Redesigning a nanobody against a pyridoxamine 5'-phosphate oxidase domain protein

The target was a pyridoxamine 5'-phosphate oxidase N-terminal domain-containing protein: MPVKRASRKVREPKASRPHMPGYGIPKGKEGLLSWSWAEQRLEKSHNYWISTARPDGTPHTMVVWGLWLDGRFYFSTGQKSRKARNLAANPRCVICSDRAEQAVIVEGVAELVNDHAFRKQFGDLYQKKYDWDMKDFAEPIYVVRPRVAFGLFERKFMGSATRWTFE

The starting nanobody, numbered sequentially like the target: QVQLQESGGGLVQAGGSLRLSCAASGSIGSMDAMGWYRQAPGKLRELVAAIILWDDTNYADSVKGRFTISRDNAKNTVYLQMNSLKAEDTAVYYCNAQYREGEEIYKYWGQGTQVTVSS

Computed backbone of the complex, before any changes:
Amino acid sequence: MPVKRASRKVREPKASRPHMPGYGIPKGKEGLLSWSWAEQRLEKSHNYWISTARPDGTPHTMVVWGLWLDGRFYFSTGQKSRKARNLAANPRCVICSDRAEQAVIVEGVAELVNDHAFRKQFGDLYQKKYDWDMKDFAEPIYVVRPRVAFGLFERKFMGSATRWTFE
Amino acid sequence: QVQLQESGGGLVQAGGSLRLSCAASGSIGSMDAMGWYRQAPGKLRELVAAIILWDDTNYADSVKGRFTISRDNAKNTVYLQMNSLKAEDTAVYYCNAQYREGEEIYKYWGQGTQVTVSS
Repeated sequence: MPVKRASRKVREPKASRPHMPGYGIPKGKEGLLSWSWAEQRLEKSHNYWISTARPDGTPHTMVVWGLWLDGRFYFSTGQKSRKARNLAANPRCVICSDRAEQAVIVEGVAELVNDHAFRKQFGDLYQKKYDWDMKDFAEPIYVVRPRVAFGLFERKFMGSATRWTFE
Repeated sequence: QVQLQESGGGLVQAGGSLRLSCAASGSIGSMDAMGWYRQAPGKLRELVAAIILWDDTNYADSVKGRFTISRDNAKNTVYLQMNSLKAEDTAVYYCNAQYREGEEIYKYWGQGTQVTVSS
């Protein structure tokens, strides 16, 4: 009897053109970047920028380490950090990959991860990616759930500009 | 080549404080992560505190609330402020730094500095 392996259900976001009037962006879908193009950049990025807002609306941007897993971004930071305090007041944030010439920009909503089993998985993958010896990983983990993403590929600039919308 | 120089260790009474410093020198860019490990006689080396990039800190449960790690990137230096010291904090403290060049990850260790807490 076949044993069905449990799989993670990830829906591909809908691709369209970003709204950039006056830049000559084509209206058709020819040249749109694939979502797999974006995911490769998100998976392979070493550093990420996270942008958050202070309570008064002032933007704050900081570099973090993190993991792109199953269509979501995960990172860890202490609850006293500026980014953590900002997210407690306003969970909306932006994640950017570290290579601007092949930029992936993810607008999303951050939440604390409450799954204890996931903490071990996160720690193991984090150790593998960053080779940082963290035996007792106790700091909070956040998940950023994407709402909208953008891809900009410098070599194909106007024709490749892509917007992804998540349900 | 990166070299790490620890300072600030010594003998202190229980309840006292020490501040450890670790200065990085050589051909260095920005360190990705820096931290402190300690090893007591007959025990495995353990993480004490680490700072990743600028403000992502992690602490061993045994030192949380008593120790504070901080980083001065202008001086390429990491500090460990140790308050409310206990006899169990006695160990050799090692600075560790991680640097990335291209796709290669390099780790550097200091020579260690002895911290002894007496009652």

All structures and binding effects here were computed, and none was measured.

The first step made M34R+G35I in the binder's CDR1, where both original residues only grazed the target's W132. With these changes introduced, predicted binding weakened sharply, and the starting design remained the incumbent, the best so far. No reliable bound structure emerged. These positions usually help form a nanobody's core, so a charge and extra bulk may have disturbed the fold.

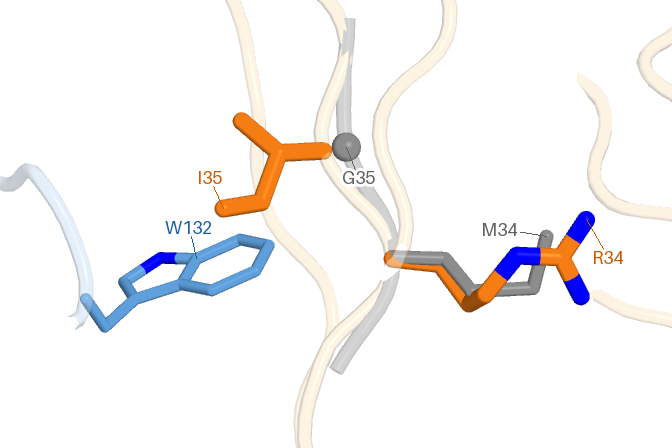
M34R+G35I laid onto the earlier pose near target W132, with old side chains gray, new ones orange and target residues blue. Throughout, dashed lines are the polar contacts of just the one model drawn; some don't hold up in repeat predictions, and the text doesn't count them.

Next came A33L+L53W+N58F. Binder A33 had touched the target's W132, L53 had lain along its V63, V64 and W65, and N58 had met its E139. The variant's predicted affinity increased, making it the incumbent. L33 reached both target tryptophans, and F58 settled among the target's S76, T77, W132, M134, F137 and E139. Binder W53 kept only V63, while W54 took up V64 and W65. Covering more greasy surface probably outweighed the loss of binder D32's hydrogen bond and D55's salt bridge, though no change was tested alone.

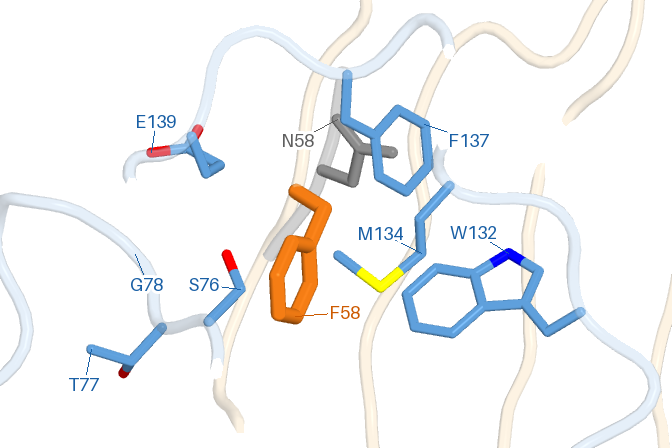
N58F with target S76, T77, W132, M134, F137 and E139.

In D56N+E104K, the binder's D56 had hydrogen-bonded to target T77 and the G78 backbone and formed a salt bridge with K83, while E104 had no steady partner. The pair was predicted to be about neutral for binding and was not kept. N56 hydrogen-bonded to the target's T77, K83 and V63 backbone, and K104 found no lasting contact. Binder W53 gained target N47 as W54 let go of V63 and V64, so gains and losses may have cancelled.

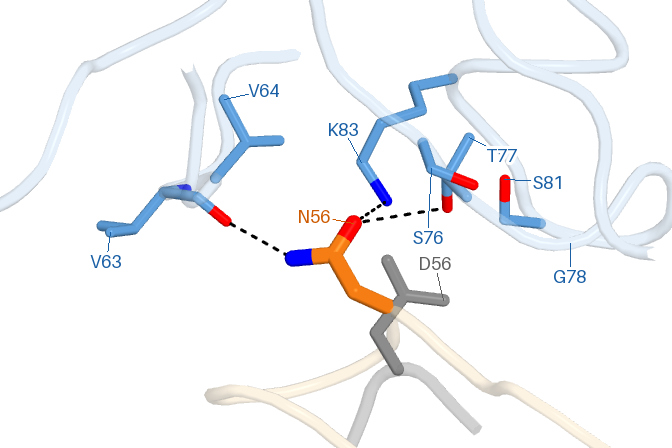
D56N with target V63, T77, G78 and K83.

W54E+T57E followed. Binder W54 had covered the target from M62 to W65 and hydrogen-bonded to the V63 backbone, whereas T57 only brushed G78 and E139. Once both glutamates were in, modelled binding fell steeply, and the complex could not be placed with confidence. With the binder's D55 and D56 they made an unbroken acidic run, perhaps too much charge for one loop.

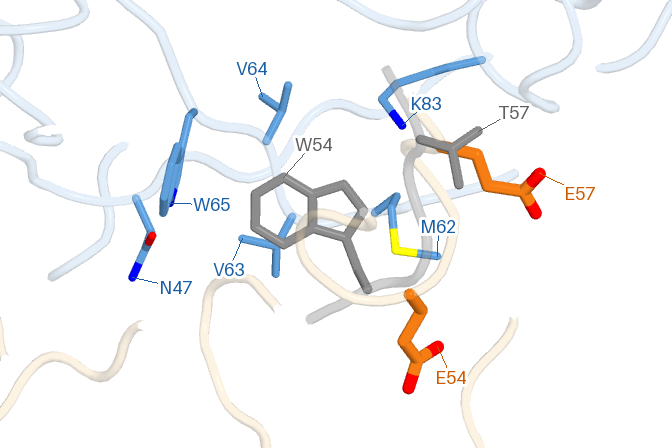
W54E+T57E with target M62, V63, V64, W65 and K83.

D56R+Y59M replaced the binder aspartate facing target T77, G78 and K83, and a tyrosine whose backbone bonded to that of target A138. Predicted affinity dropped far below the incumbent's, with no dependable binding arrangement. Arginine may have been repelled by K83, although Y59M could also have contributed.

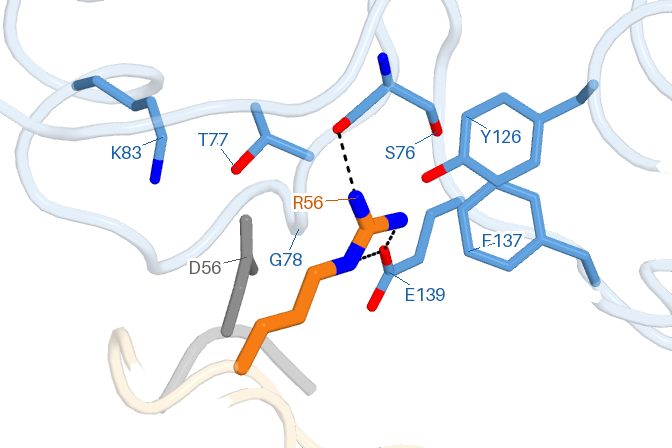
D56R with target T77, G78 and K83.

The next step was W54E+D56N, again removing the binder's tryptophan from target M62 through W65 and its aspartate from T77, G78 and K83. This pairing was predicted to benefit binding and became the incumbent. E54 touched only target M62, and N56 hydrogen-bonded to T77, K83 and the V63 backbone. Binder D55 regained its salt bridge with K83, and W53 bonded to target N47. The large ring at 54 was evidently dispensable, and a neutral residue at 56 may have made the new acid easier to accommodate.

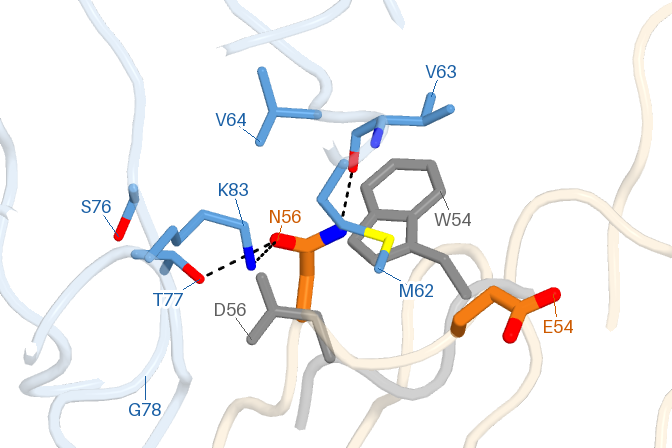
W54E+D56N with target M62, V63, T77 and K83.

L33V+I52V shortened two binder side chains that both rested against the target's W65 and W132. With the valines in place, binding was expected to weaken greatly, and no trustworthy complex formed. Valine is still greasy, but the shorter pair probably left gaps beside the rings.

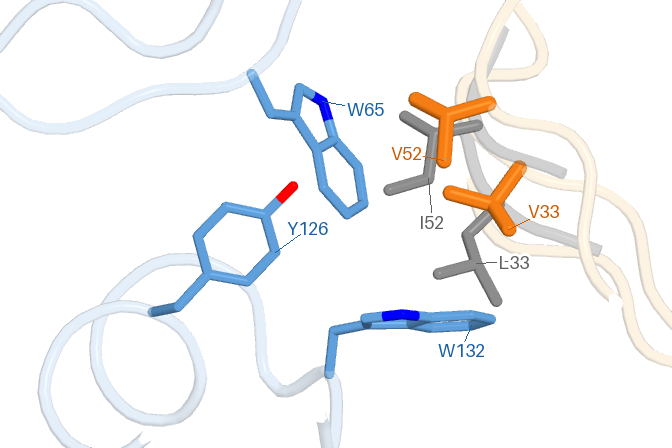
L33V+I52V with target W65, Y126 and W132.

D55M+R100V altered the binder's salt bridge partner for target K83 and the CDR3 arginine lying against target H46. The variant's computed affinity decreased drastically, leaving its position on the target uncertain. Methionine cannot pair with lysine's charge and valine has little reach, so either change could have been responsible.

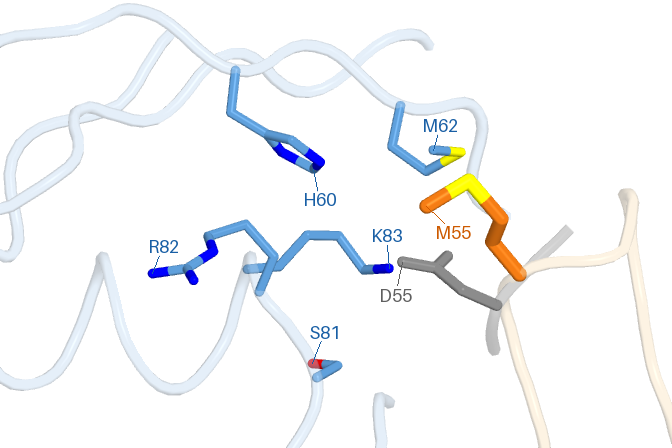
D55M with target M62, R82 and K83.

Then came D32Y+D55E, where binder D32 had leaned on target W65 and D55 had paired with K83. The changes were predicted to be highly detrimental, and no convincing complex appeared. Glutamate preserved the charge, so its extra length or the bulk of Y32 may have spoiled the fit.

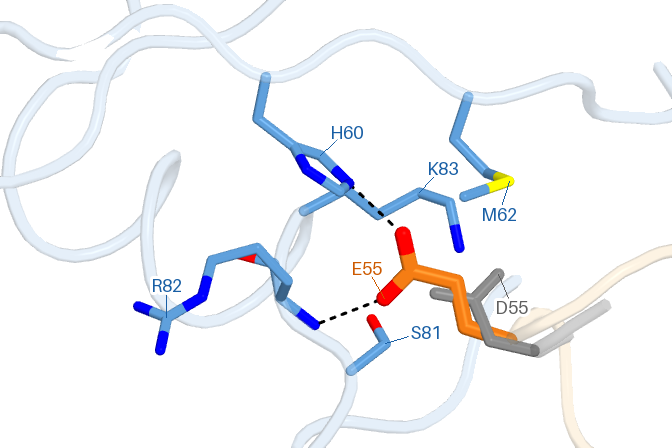
D55E with target M62, R82 and K83.

A50V+T57W enlarged the binder's A50, which sat against target W132, and T57, which skimmed G78 and E139. With this pair introduced, predicted binding weakened. V50 still met W132 and W57 reached the target's K80 and S81, but binder Y59 lost a backbone hydrogen bond to E139. The added bulk may have nudged CDR2 out of place.

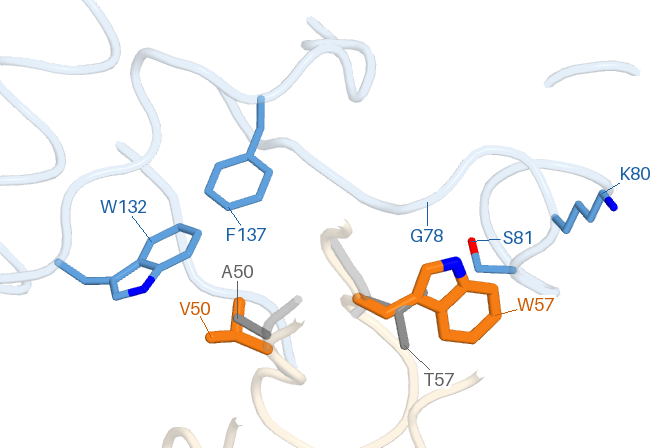
A50V+T57W with target G78, K80, S81 and W132.

In E54H+K107R, binder E54 had touched target M62, while K107 had lain against target D131, bonding to its backbone and pairing with its charge. Modelled affinity decreased relative to the incumbent. H54 kept M62, and R107 kept both polar links but lost the snug contact with D131. Lysine may fit there better, or the lost acid at 54 may have mattered.

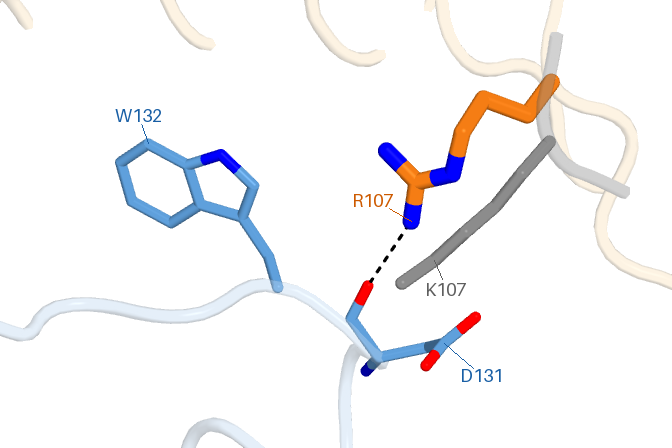
K107R with target D131 and W132.

L33A+T57K+F58M changed the binder's L33, against target W65 and W132, the lightly engaged T57, and F58, nestled among target S76, W132, F137 and E139. The trio was predicted to harm binding severely, and no reliable structure resulted. Giving up both the leucine and the ring probably stripped much of the cover from W132.

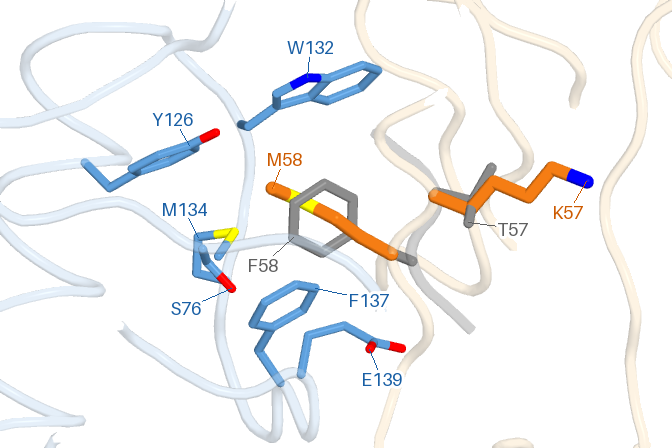
T57K+F58M with target S76, W132, F137 and E139.

D32Y+F58V revisited the binder aspartate beside target W65 and the phenylalanine beside W132 and F137. With both changes made, computed binding became far weaker and the docking uncertain. Valine was probably too small to replace the ring, but D32Y had also featured in an earlier steep loss, so the cause remained ambiguous.

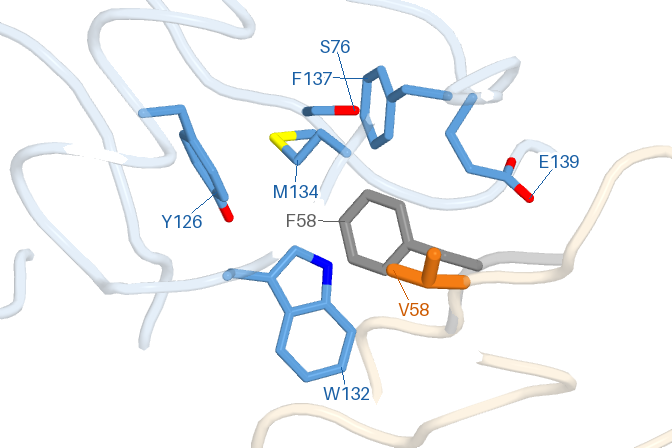
F58V with target S76, W132, F137 and E139.

W53L+T57E came next. Binder W53 had hydrogen-bonded to target N47 and touched V63, while T57 still made only glancing contact with G78 and E139. Predicted affinity increased, and this variant took over as the incumbent. The restored L53 gave up the hydrogen bond but spread across the target's N47, V63, V64 and W65, suggesting a better match in shape. E57 remained peripheral, and its contacts did not reveal whether it helped. Both glutamates from W54E+T57E were now tolerated, possibly because N56 interrupted the acidic run.

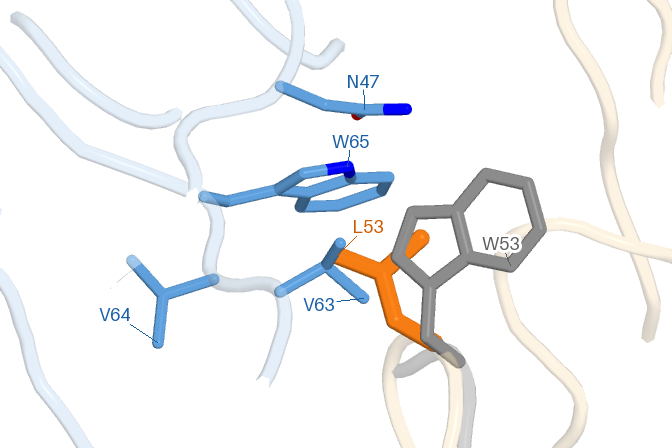
W53L with target N47, V63, V64 and W65.

L53D+I105R put charges in place of the binder's L53, on target N47 and V63 through W65, and I105, against target Y130 and D131. In the prediction this was strongly detrimental to binding, with no credible bound arrangement. Burying an aspartate against valines and a tryptophan was probably costly, and arginine may have fitted poorly beside Y130.

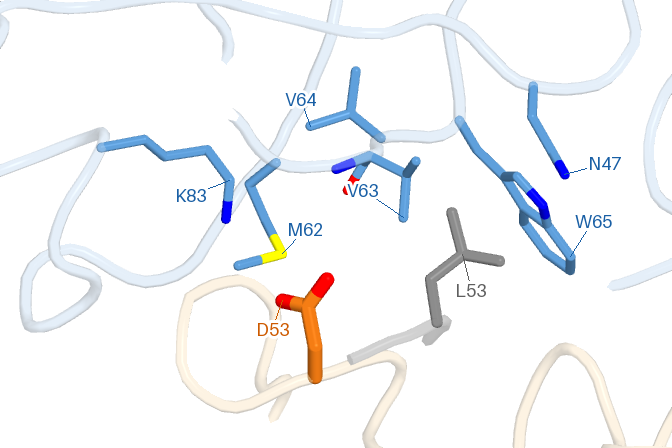
L53D laid onto the earlier pose, with target N47, V63, V64 and W65.

L53V+F58Y+R100K made conservative swaps at the binder's L53, on that same patch, F58, beside target W132 and F137, and R100, hydrogen-bonded to target H46. Together they were predicted to weaken binding greatly, and the complex was left unresolved. Shorter reach at 53 or 100, or a crowded hydroxyl at 58, could each explain it.

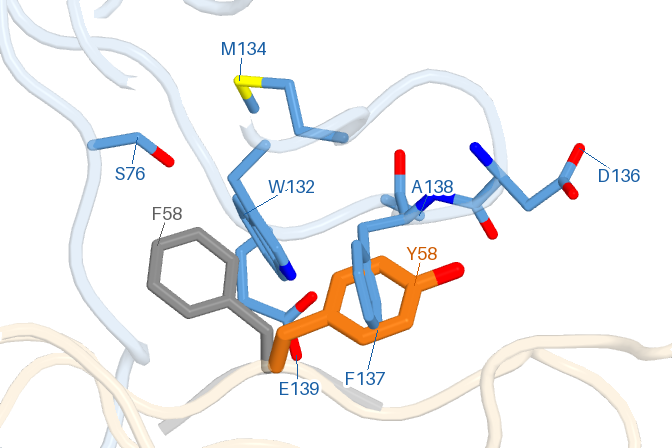
F58Y laid onto the earlier pose, with target S76, W132, F137 and E139.

The best design overall carried A33L+W54E+D56N+T57E+N58F. It had a confidently modelled interface and was predicted to bind far better than the start.

Its sequence: QVQLQESGGGLVQAGGSLRLSCAASGSIGSMDLMGWYRQAPGKLRELVAAIILEDNEFYADSVKGRFTISRDNAKNTVYLQMNSLKAEDTAVYYCNAQYREGEEIYKYWGQGTQVTVSS

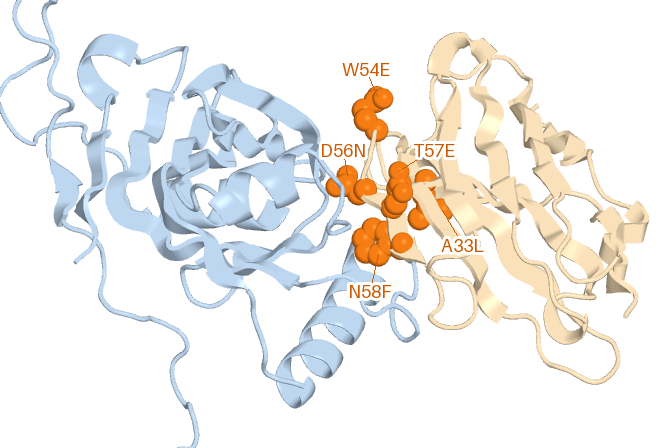
The final complex, with the target pale blue, the binder pale orange and side chains that differ from the start as orange spheres.

For this target, the predictions favored closely fitted hydrophobic side chains around its W65 and W132. On the binder, that meant leucine at 33, isoleucine at 52, a small alanine at 50, leucine at 53 along the target's V63 to W65, and phenylalanine at 58 against its W132 and F137. Around this core they favored polar partners: binder D55 and N56 for target K83 and T77, K64 for E139, R100 for H46, and K107 for D131, with I105 against Y130. Binder positions 54 and 57 accepted glutamate when 56 was asparagine.

The predictions argued against shrinking the hydrophobic anchors, putting charge at binder position 53, adding bulk at 32, 35 or 50, pointing arginine toward target K83, and making 54 through 57 all acidic. Because changes always came in groups, these cautions apply most firmly to the combinations tried.